The target is dTDP-4-dehydrorhamnose 3,5-epimerase.

Target sequence: MGKVISKKIAVNGVLLTPLKIITVKGGNVLHGMKSTDPGYEGFGETYFSVVEPNAIKAWKRHHQMTLNLIVPIGAIRFVIYDGRQSSSSYQEFSEVTLSTDYYFRLTVPPMIWMGFQGVSKTNSMLLNVADIAHTSEEADRQERNEIKYDWELGK

Starting binder: MRLTRDEALAEFEKMEKEDPEKFKRDFNPENYKIILEALDEWPDSDVLLDEVKGNYNVTMIFR

The predicted pose of the binder on its target:
């Protein structure tokens, strides 16, 4: 009851998995993903993306790809918009900021719109461990302003 | 096993009480703190609590 004033809205089916950071001499080990982990649907491709401070990349929706997103450097604000008409969270947004201080893997099922923004003072880096390889026909795009979201709020 | 947030919190307390040394290995204090903060932030989440090769793993499932 006392916490409902700042309750976040959860887009149905998204996974958020806390990941381990192992402290060792010479540099920590940041866990990524195992084939036995929830959110693993097979392996298609993996890539890193560099995100400059304040840069916004939105909006993309995959028809078949499951995204498994990790931020090992800097901090990235992910925004997820549910355009699935039959979903219990239809037209809802979820916002999750990932970093090494909040080290989770974010799993985004197919048919959900996603955008993200660098929120570190320096370059940030995400890793996507995807279950299929990219093809041009597999994804939809919309311009930043076609799905209304206040990217300046909460900075 | 798939638990509600409240069931998961109760299960964590039980696990810590029954085997505190294993609990510290599986949910070291810094990780546990972050997990609790995330569950508070996302109270409508279910928790998938799974044991793989003798180690417990937590995943939150947005409902």
């Amino acid at each position: 009851m006392g916490k409902v004033i700042s309750k976040k809205i959860a887009v149905n089916g998204v996974l958020l998995t806390p990941l381990k950071i192992i402290t060792v001499k010479g540099g920590n080990v940041l866990h990524g993903m195992k084939s036995t982990d929830p959110g693993y649907e097979g392996f298609g491709e993996t890539y890193f993306s560099v995100v400059e401070p304040n840069a916004i990349k939105a909006w993309k929706r995959h028809h078949q790809m499951t995204l498994n997103l990790i931020v090992p450097i800097g901090a990235i604000r992910f925004v997820i918009y549910d355009g699935r008409q039959s979903s219990s969270s239809y037209q809802e947004f979820s916002e999750v900021t990932l970093s090494t201080d909040y080290y989770f893997r974010l799993t985004v099922p197919p048919m959900i719109w996603m955008g993200f923004q660098g929120v570190s003072k320096t370059n940030s880096m995400l890793l996507n461990v995807a279950d299929i390889a990219h093809t041009s026909e597999e994804a939809d795009r919309q311009e930043r302003n076609e799905i209304k979201y206040d990217w300046e709020l909460g900075k | 096993m798939r638990l509600t947030r409240d069931e998961a919190l109760a299960e964590f307390e039980k696990m810590e009480k029954e085997d505190p040394e294993k609990f510290k290995r599986d949910f070291n204090p810094e990780n546990y703190k972050i997990i609790l903060e995330a569950l508070d932030e996302w109270p409508d989440s279910d928790v998938l609590l799974d044991e793989v090769k003798g180690n417990y793993n937590v995943t939150m499932i947005f409902r």

Every structure and binding outcome here is a computed prediction, not a measurement.

## Design 1: A38L+F62Y

We begin with A38L+F62Y, which ranks far lower than its parent, the starting binder. In the parent, helix residue A38 rests against target F104, while strand residue F62 nestles among target A10, V14 and L16. The variant has no reliable placement on the target. Crowding at either site could be responsible.

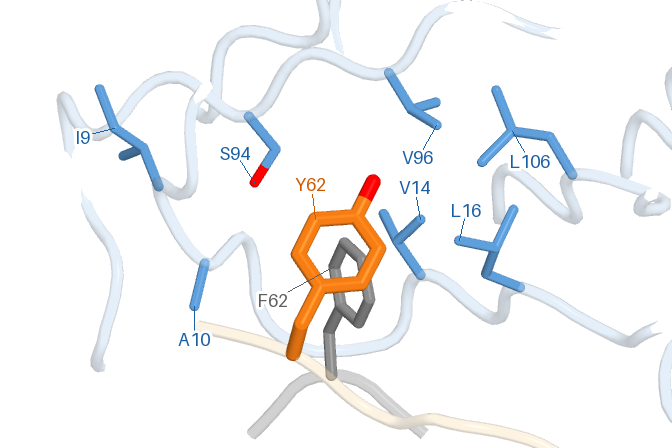
F62Y near target A10, V14 and L16, with the old side chain gray, the new one orange and target residues blue. In every panel, a dashed line is a polar contact in that particular model; a bond that most other predictions lack is treated as absent in the text.

## Design 2: E41Y+L48A

E41Y+L48A is a much poorer predicted binder. The parent's E41 forms a salt bridge with target K8 and a hydrogen bond with target Y102, and its L48 touches target P38. Losing the charge and trimming the leucine may both matter, but no dependable complex emerges to tell us.

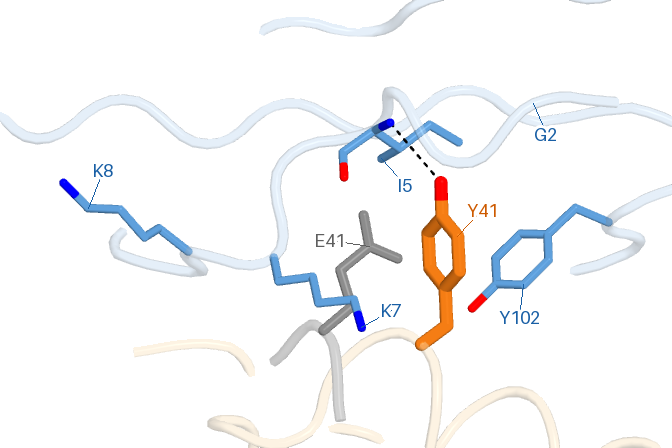
E41Y with target K7, K8 and Y102.

## Design 3: F62W

With F62W, the ranking stays about the same, and so we keep the parent. Tryptophan preserves the backbone hydrogen bonds to target G13 and V14, and trades contact with target L16 for I80 and S94. A larger ring apparently fits here without adding any advantage.

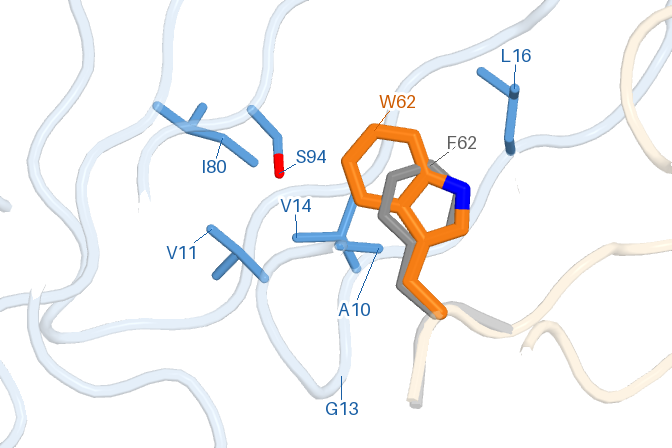
F62W among target A10, V14, I80 and S94.

## Design 4: D44Y+M60F

D44Y+M60F is predicted to diminish binding. The binder's loop loses the salt bridge from D44 to target K7, and tyrosine finds no lasting partner. Phenylalanine at 60 reaches beyond target L16 to P18 and F104, but binder E41 loses its hydrogen bond to target Y102. The polar losses may outweigh the added packing.

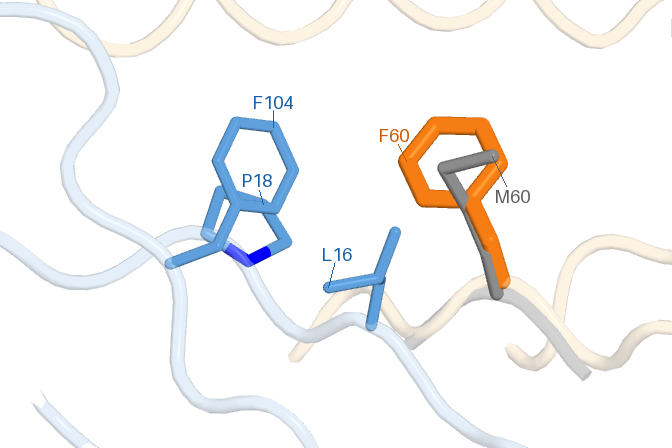
M60F beside target L16, P18 and F104.

## Design 5: M60Y+R63M

Next comes M60Y+R63M, which ranks lower. The parent's M60 lies against target L16 and pairs with its backbone, whereas R63, at the binder's tip, only grazes target A10 and N12. That makes position 60 the likelier culprit, although the variant's placement is too uncertain to show it.

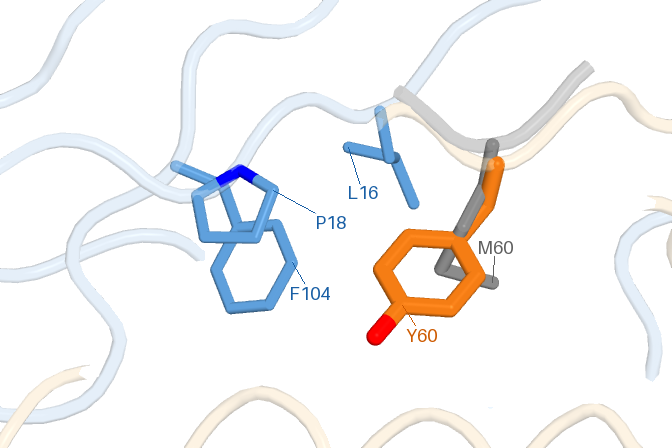
M60Y with target L16, P18 and F104.

## Design 6: V58Q

V58Q alone is predicted to diminish binding sharply. This strand valine merely brushes target T17 and P18, and the variant has no trustworthy pose, so contacts don't explain the drop. Valine suits strands, and it may help hold this one in shape.

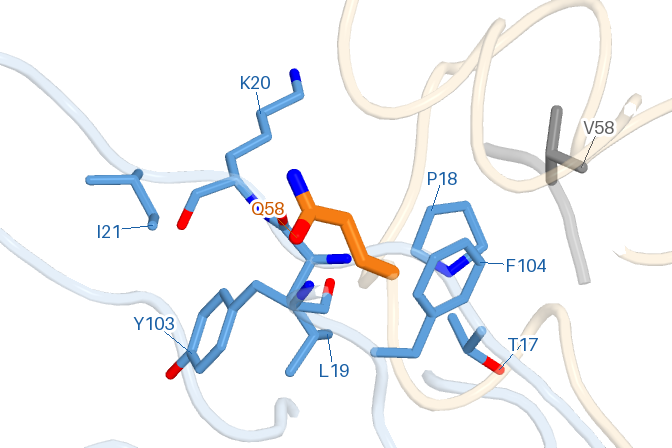
V58Q laid onto the parent's pose, near target T17 and P18.

## Design 7: I34R+W42Y

I34R+W42Y ranks about level with the parent and is not carried forward. Arginine keeps isoleucine's contact with target F104, leaves Y102 and hydrogen-bonds to the target backbone at D101. At binder position 42, tryptophan covers target K8, A10 and S94 through V96; tyrosine holds on to K8 and A10 and bonds to the E95 backbone. New hydrogen bonds may be offsetting lost packing.

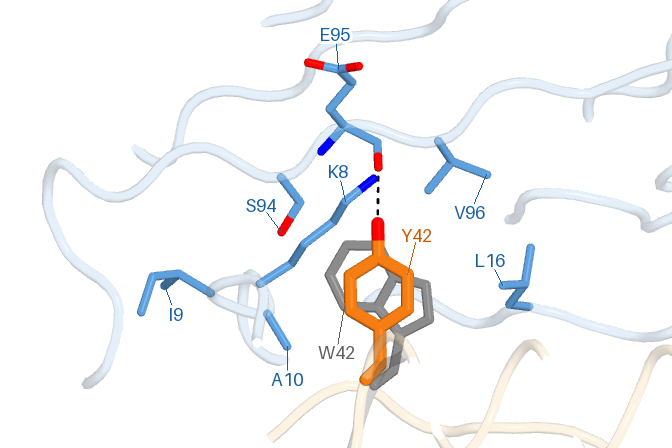
W42Y near target K8, A10 and E95.

## Design 8: F62Y

F62Y by itself gives a far poorer predicted binder. We add just a hydroxyl to the ring facing target A10, V14 and L16, and the model can no longer place the binder with confidence. Burying a polar group among these nonpolar side chains is probably costly. This change could account for design 1, which leaves the effect of A38L unknown.

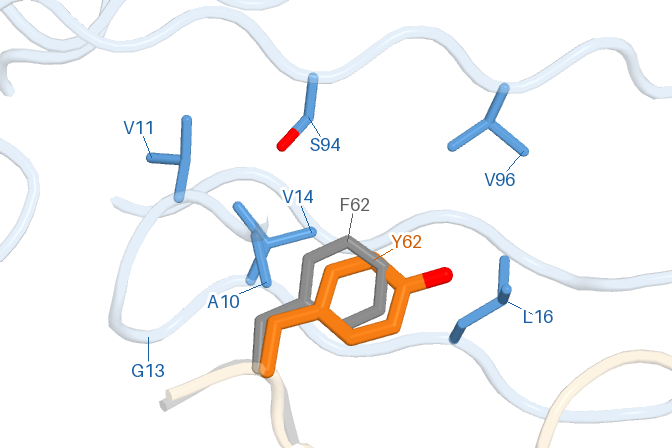
F62Y laid onto the parent's pose, among target A10, V14 and L16.

## Design 9: M60K+R63W

With M60K+R63W, the binder ranks far lower, and no convincing complex forms. Lysine would put a charge where methionine meets target L16, which seems a poor match. We can't separate that from the bulky tryptophan at the binder's loosely engaged end.

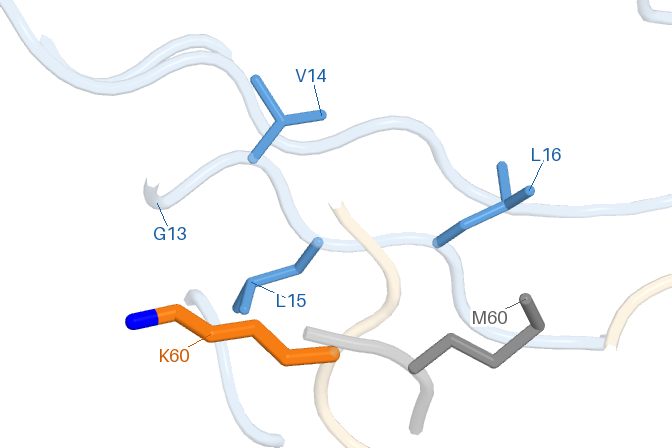
M60K laid onto the parent's pose, alongside target G13 through L16.

## Design 10: W42N

W42N is a poorer predicted binder, with an uncertain pose. A small, polar asparagine probably cannot span the target surface from K8 and A10 across to V96 as tryptophan does. Recall that tyrosine, another aromatic, is tolerated here alongside I34R.

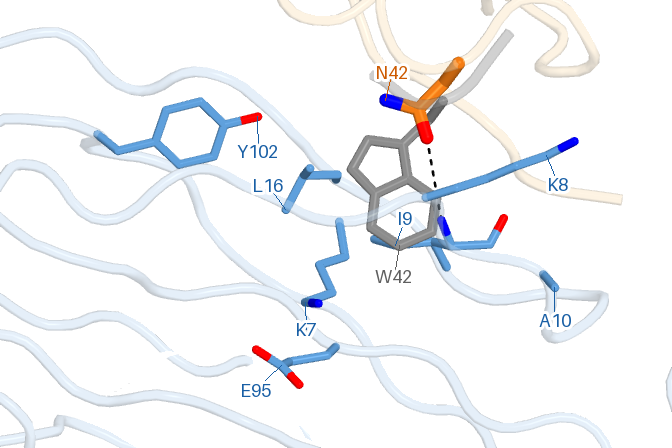
W42N with target K8, A10 and E95.

## Design 11: N31Y

N31Y is predicted to boost binding, and this design becomes the parent. From the binder's helix, asparagine hardly reaches target L19 and K20. Tyrosine lies against both, adds target P18 and hydrogen-bonds to that proline's backbone. The ring seems to fill unused space, and here its hydroxyl has a partner.

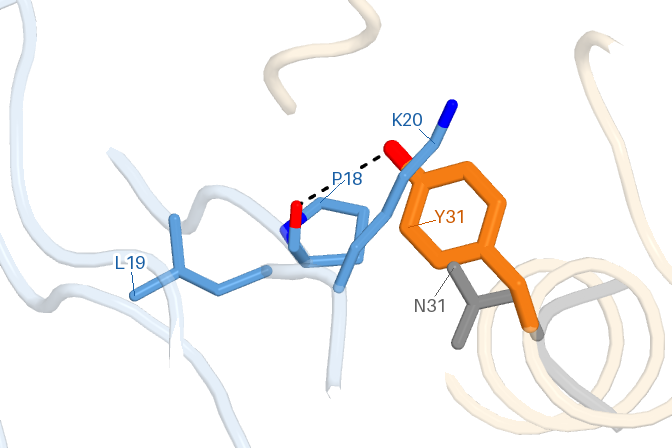
N31Y beside target P18, L19 and K20.

## Design 12: R63K

Adding R63K makes the design rank higher, so we carry it forward with N31Y. Both side chains are positive, and both only skim target A10 and N12. Binder W42 picks up a contact with target L16, but nothing at position 63 itself explains the gain.

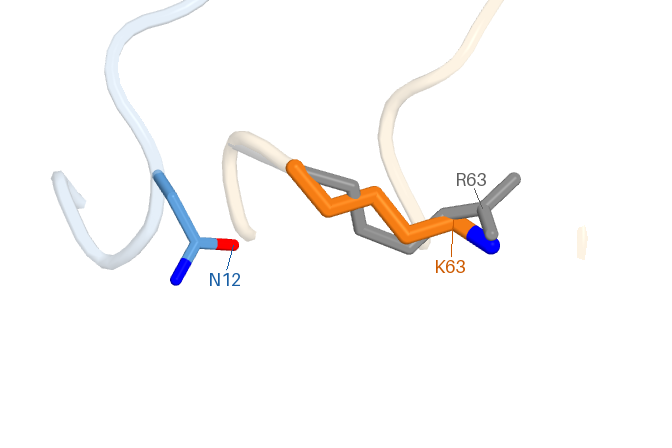
R63K near target N12.

## Design 13: I35E+F62Y

I35E+F62Y ranks far below the parent and cannot be placed reliably. Glutamate brings a charge to where isoleucine leans on target P18, and tyrosine again takes the position facing target A10, V14 and L16. Since F62Y is so damaging alone, we learn little about I35E.

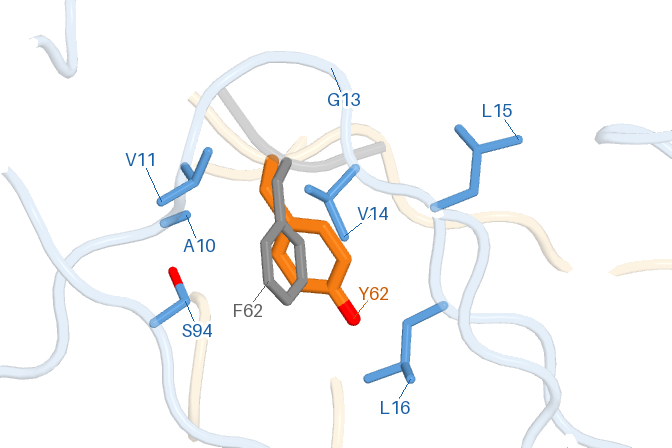
F62Y laid onto the parent's pose, with target A10, V14 and L16.

## Design 14: N28P+I34R

N28P+I34R is a better predicted binder, and both changes join the parent. Isoleucine 34 touches target P18 and F104; arginine stays on F104 and hydrogen-bonds to the target backbone at L19 and Y103. Proline replaces an asparagine with no steady partner and just grazes target K20, though it may stiffen the binder's loop. I34R also appears in the neutral design 7, so the credit stays with the pair.

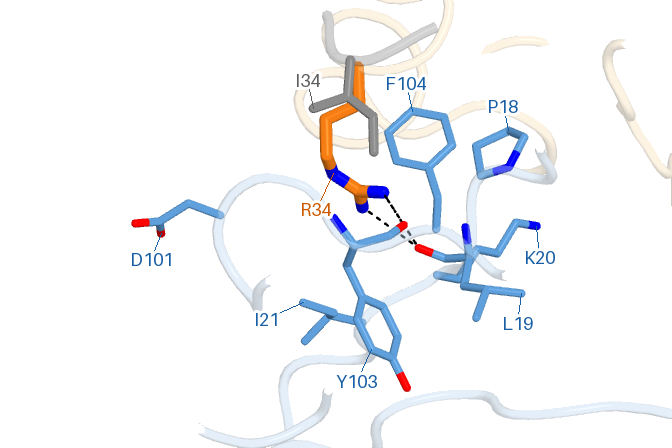
I34R among target L19, Y103 and F104.

## Design 15: V52Q+M60Y

For V52Q+M60Y, the prediction is greatly diminished binding. Glutamine touches target T36 as valine does, and tyrosine keeps the backbone bond to target L16 while resting on L16 and P18. Elsewhere, contacts shift: binder R34 loses its bond to target Y103, and binder W42 leaves target A10. As in design 4, a ring at 60 may unsettle the rest of the interface.

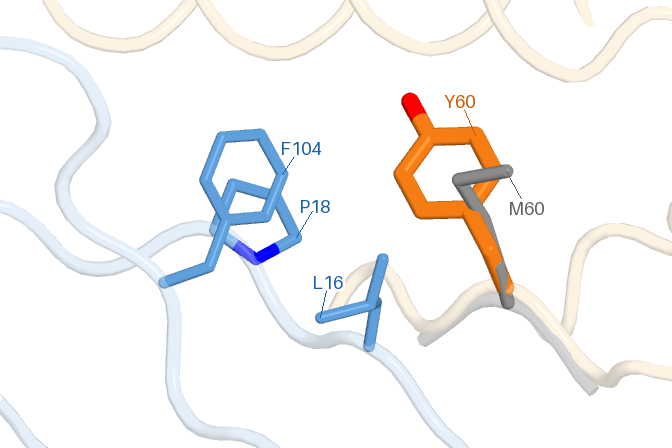
M60Y near target L16, P18 and F104.

## Design 16: V52T

V52T leaves predicted binding essentially unchanged, and the parent keeps its valine. Threonine is similar in shape but more polar, and it no longer holds steadily to target T36. That contact seems to count for little.

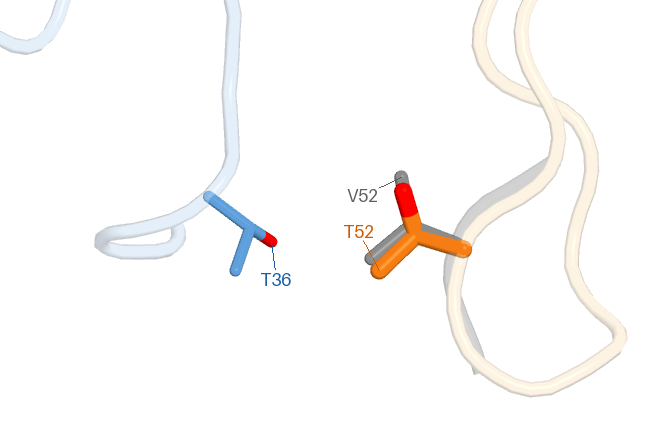
V52T beside target T36.

## Design 17: W42V

W42V ranks lower. Tryptophan spreads over target K8, A10 and V96, whereas valine touches only target I5, and neighboring binder E41 stops packing against K8. Taken with W42N, this suggests that the site needs a broad ring and that being nonpolar is not enough.

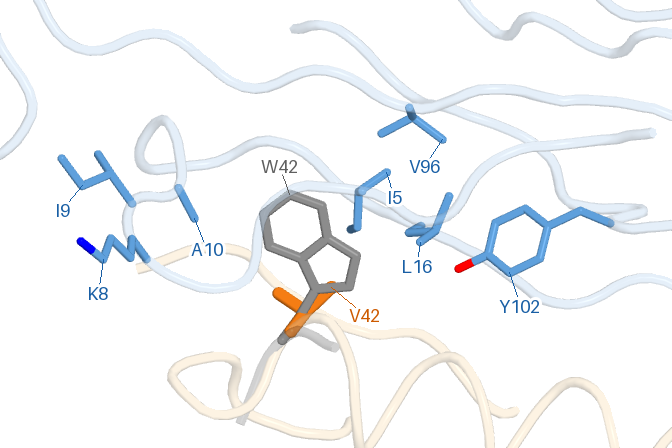
W42V with target I5, K8, A10 and V96.

## Design 18: E41D+N55E

E41D+N55E is predicted to boost binding, and we keep both changes. The shorter aspartate retains contact with target K8 and the hydrogen bond to target Y102. At binder position 55, asparagine scarcely meets target K34, but glutamate forms salt bridges with target K20 and K34. Those bridges are a plausible reason for the gain, though neither change is tested alone.

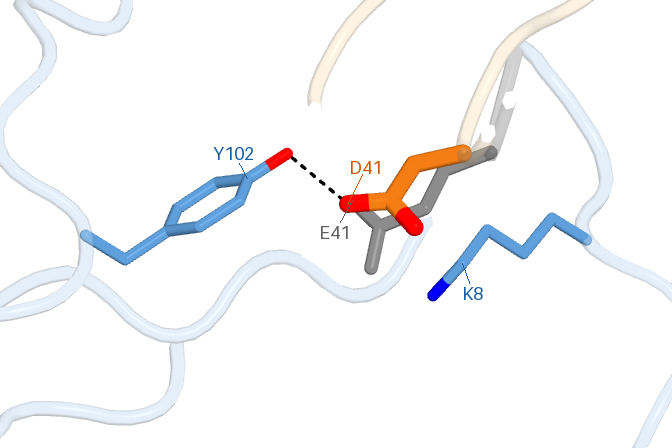
E41D beside target K8 and Y102.

## What the predictions favor

The best design overall is design 18, which carries N28P+N31Y+I34R+E41D+N55E+R63K. It ranks far higher than the start, and its interface is predicted with confidence.

Final binder: MRLTRDEALAEFEKMEKEDPEKFKRDFPPEYYKRILEALDDWPDSDVLLDEVKGEYNVTMIFK

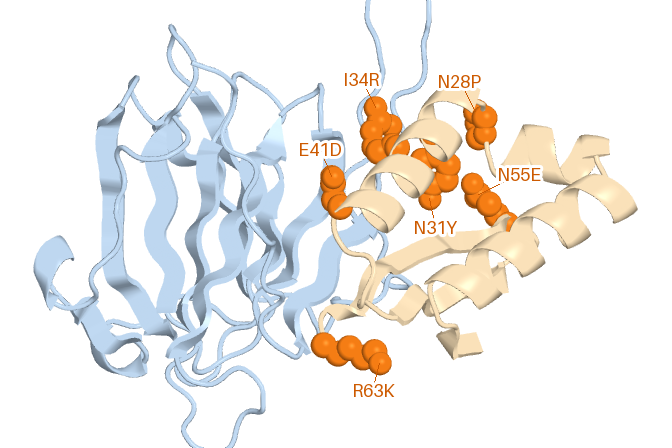
The whole final complex, with the target pale blue, the binder pale orange and side chains that differ from the start as orange spheres.

So what does this target want? First, the predictions favor a binder strand that pairs with the target backbone at G13, V14 and L16. That strand does well with valine at 58, methionine at 60 and phenylalanine or tryptophan at 62, followed by lysine rather than arginine.

Second, they favor a helix and loop covering the adjoining surface. Binder Y31 lies over target P18 through K20, binder I35 and A38 meet target P18 and F104, and a large aromatic at 42 covers target K8 and A10. Charged residues complete the interface: R34, introduced with P28, reaches the target backbone, while acids at binder positions 41 and 55 face the target's lysines.

The predictions argue against tyrosine at 62, glutamine at 58 and small side chains at 42. Be wary, too, of a ring or a charge at 60: every such design ranks lower, although each also carries a second change.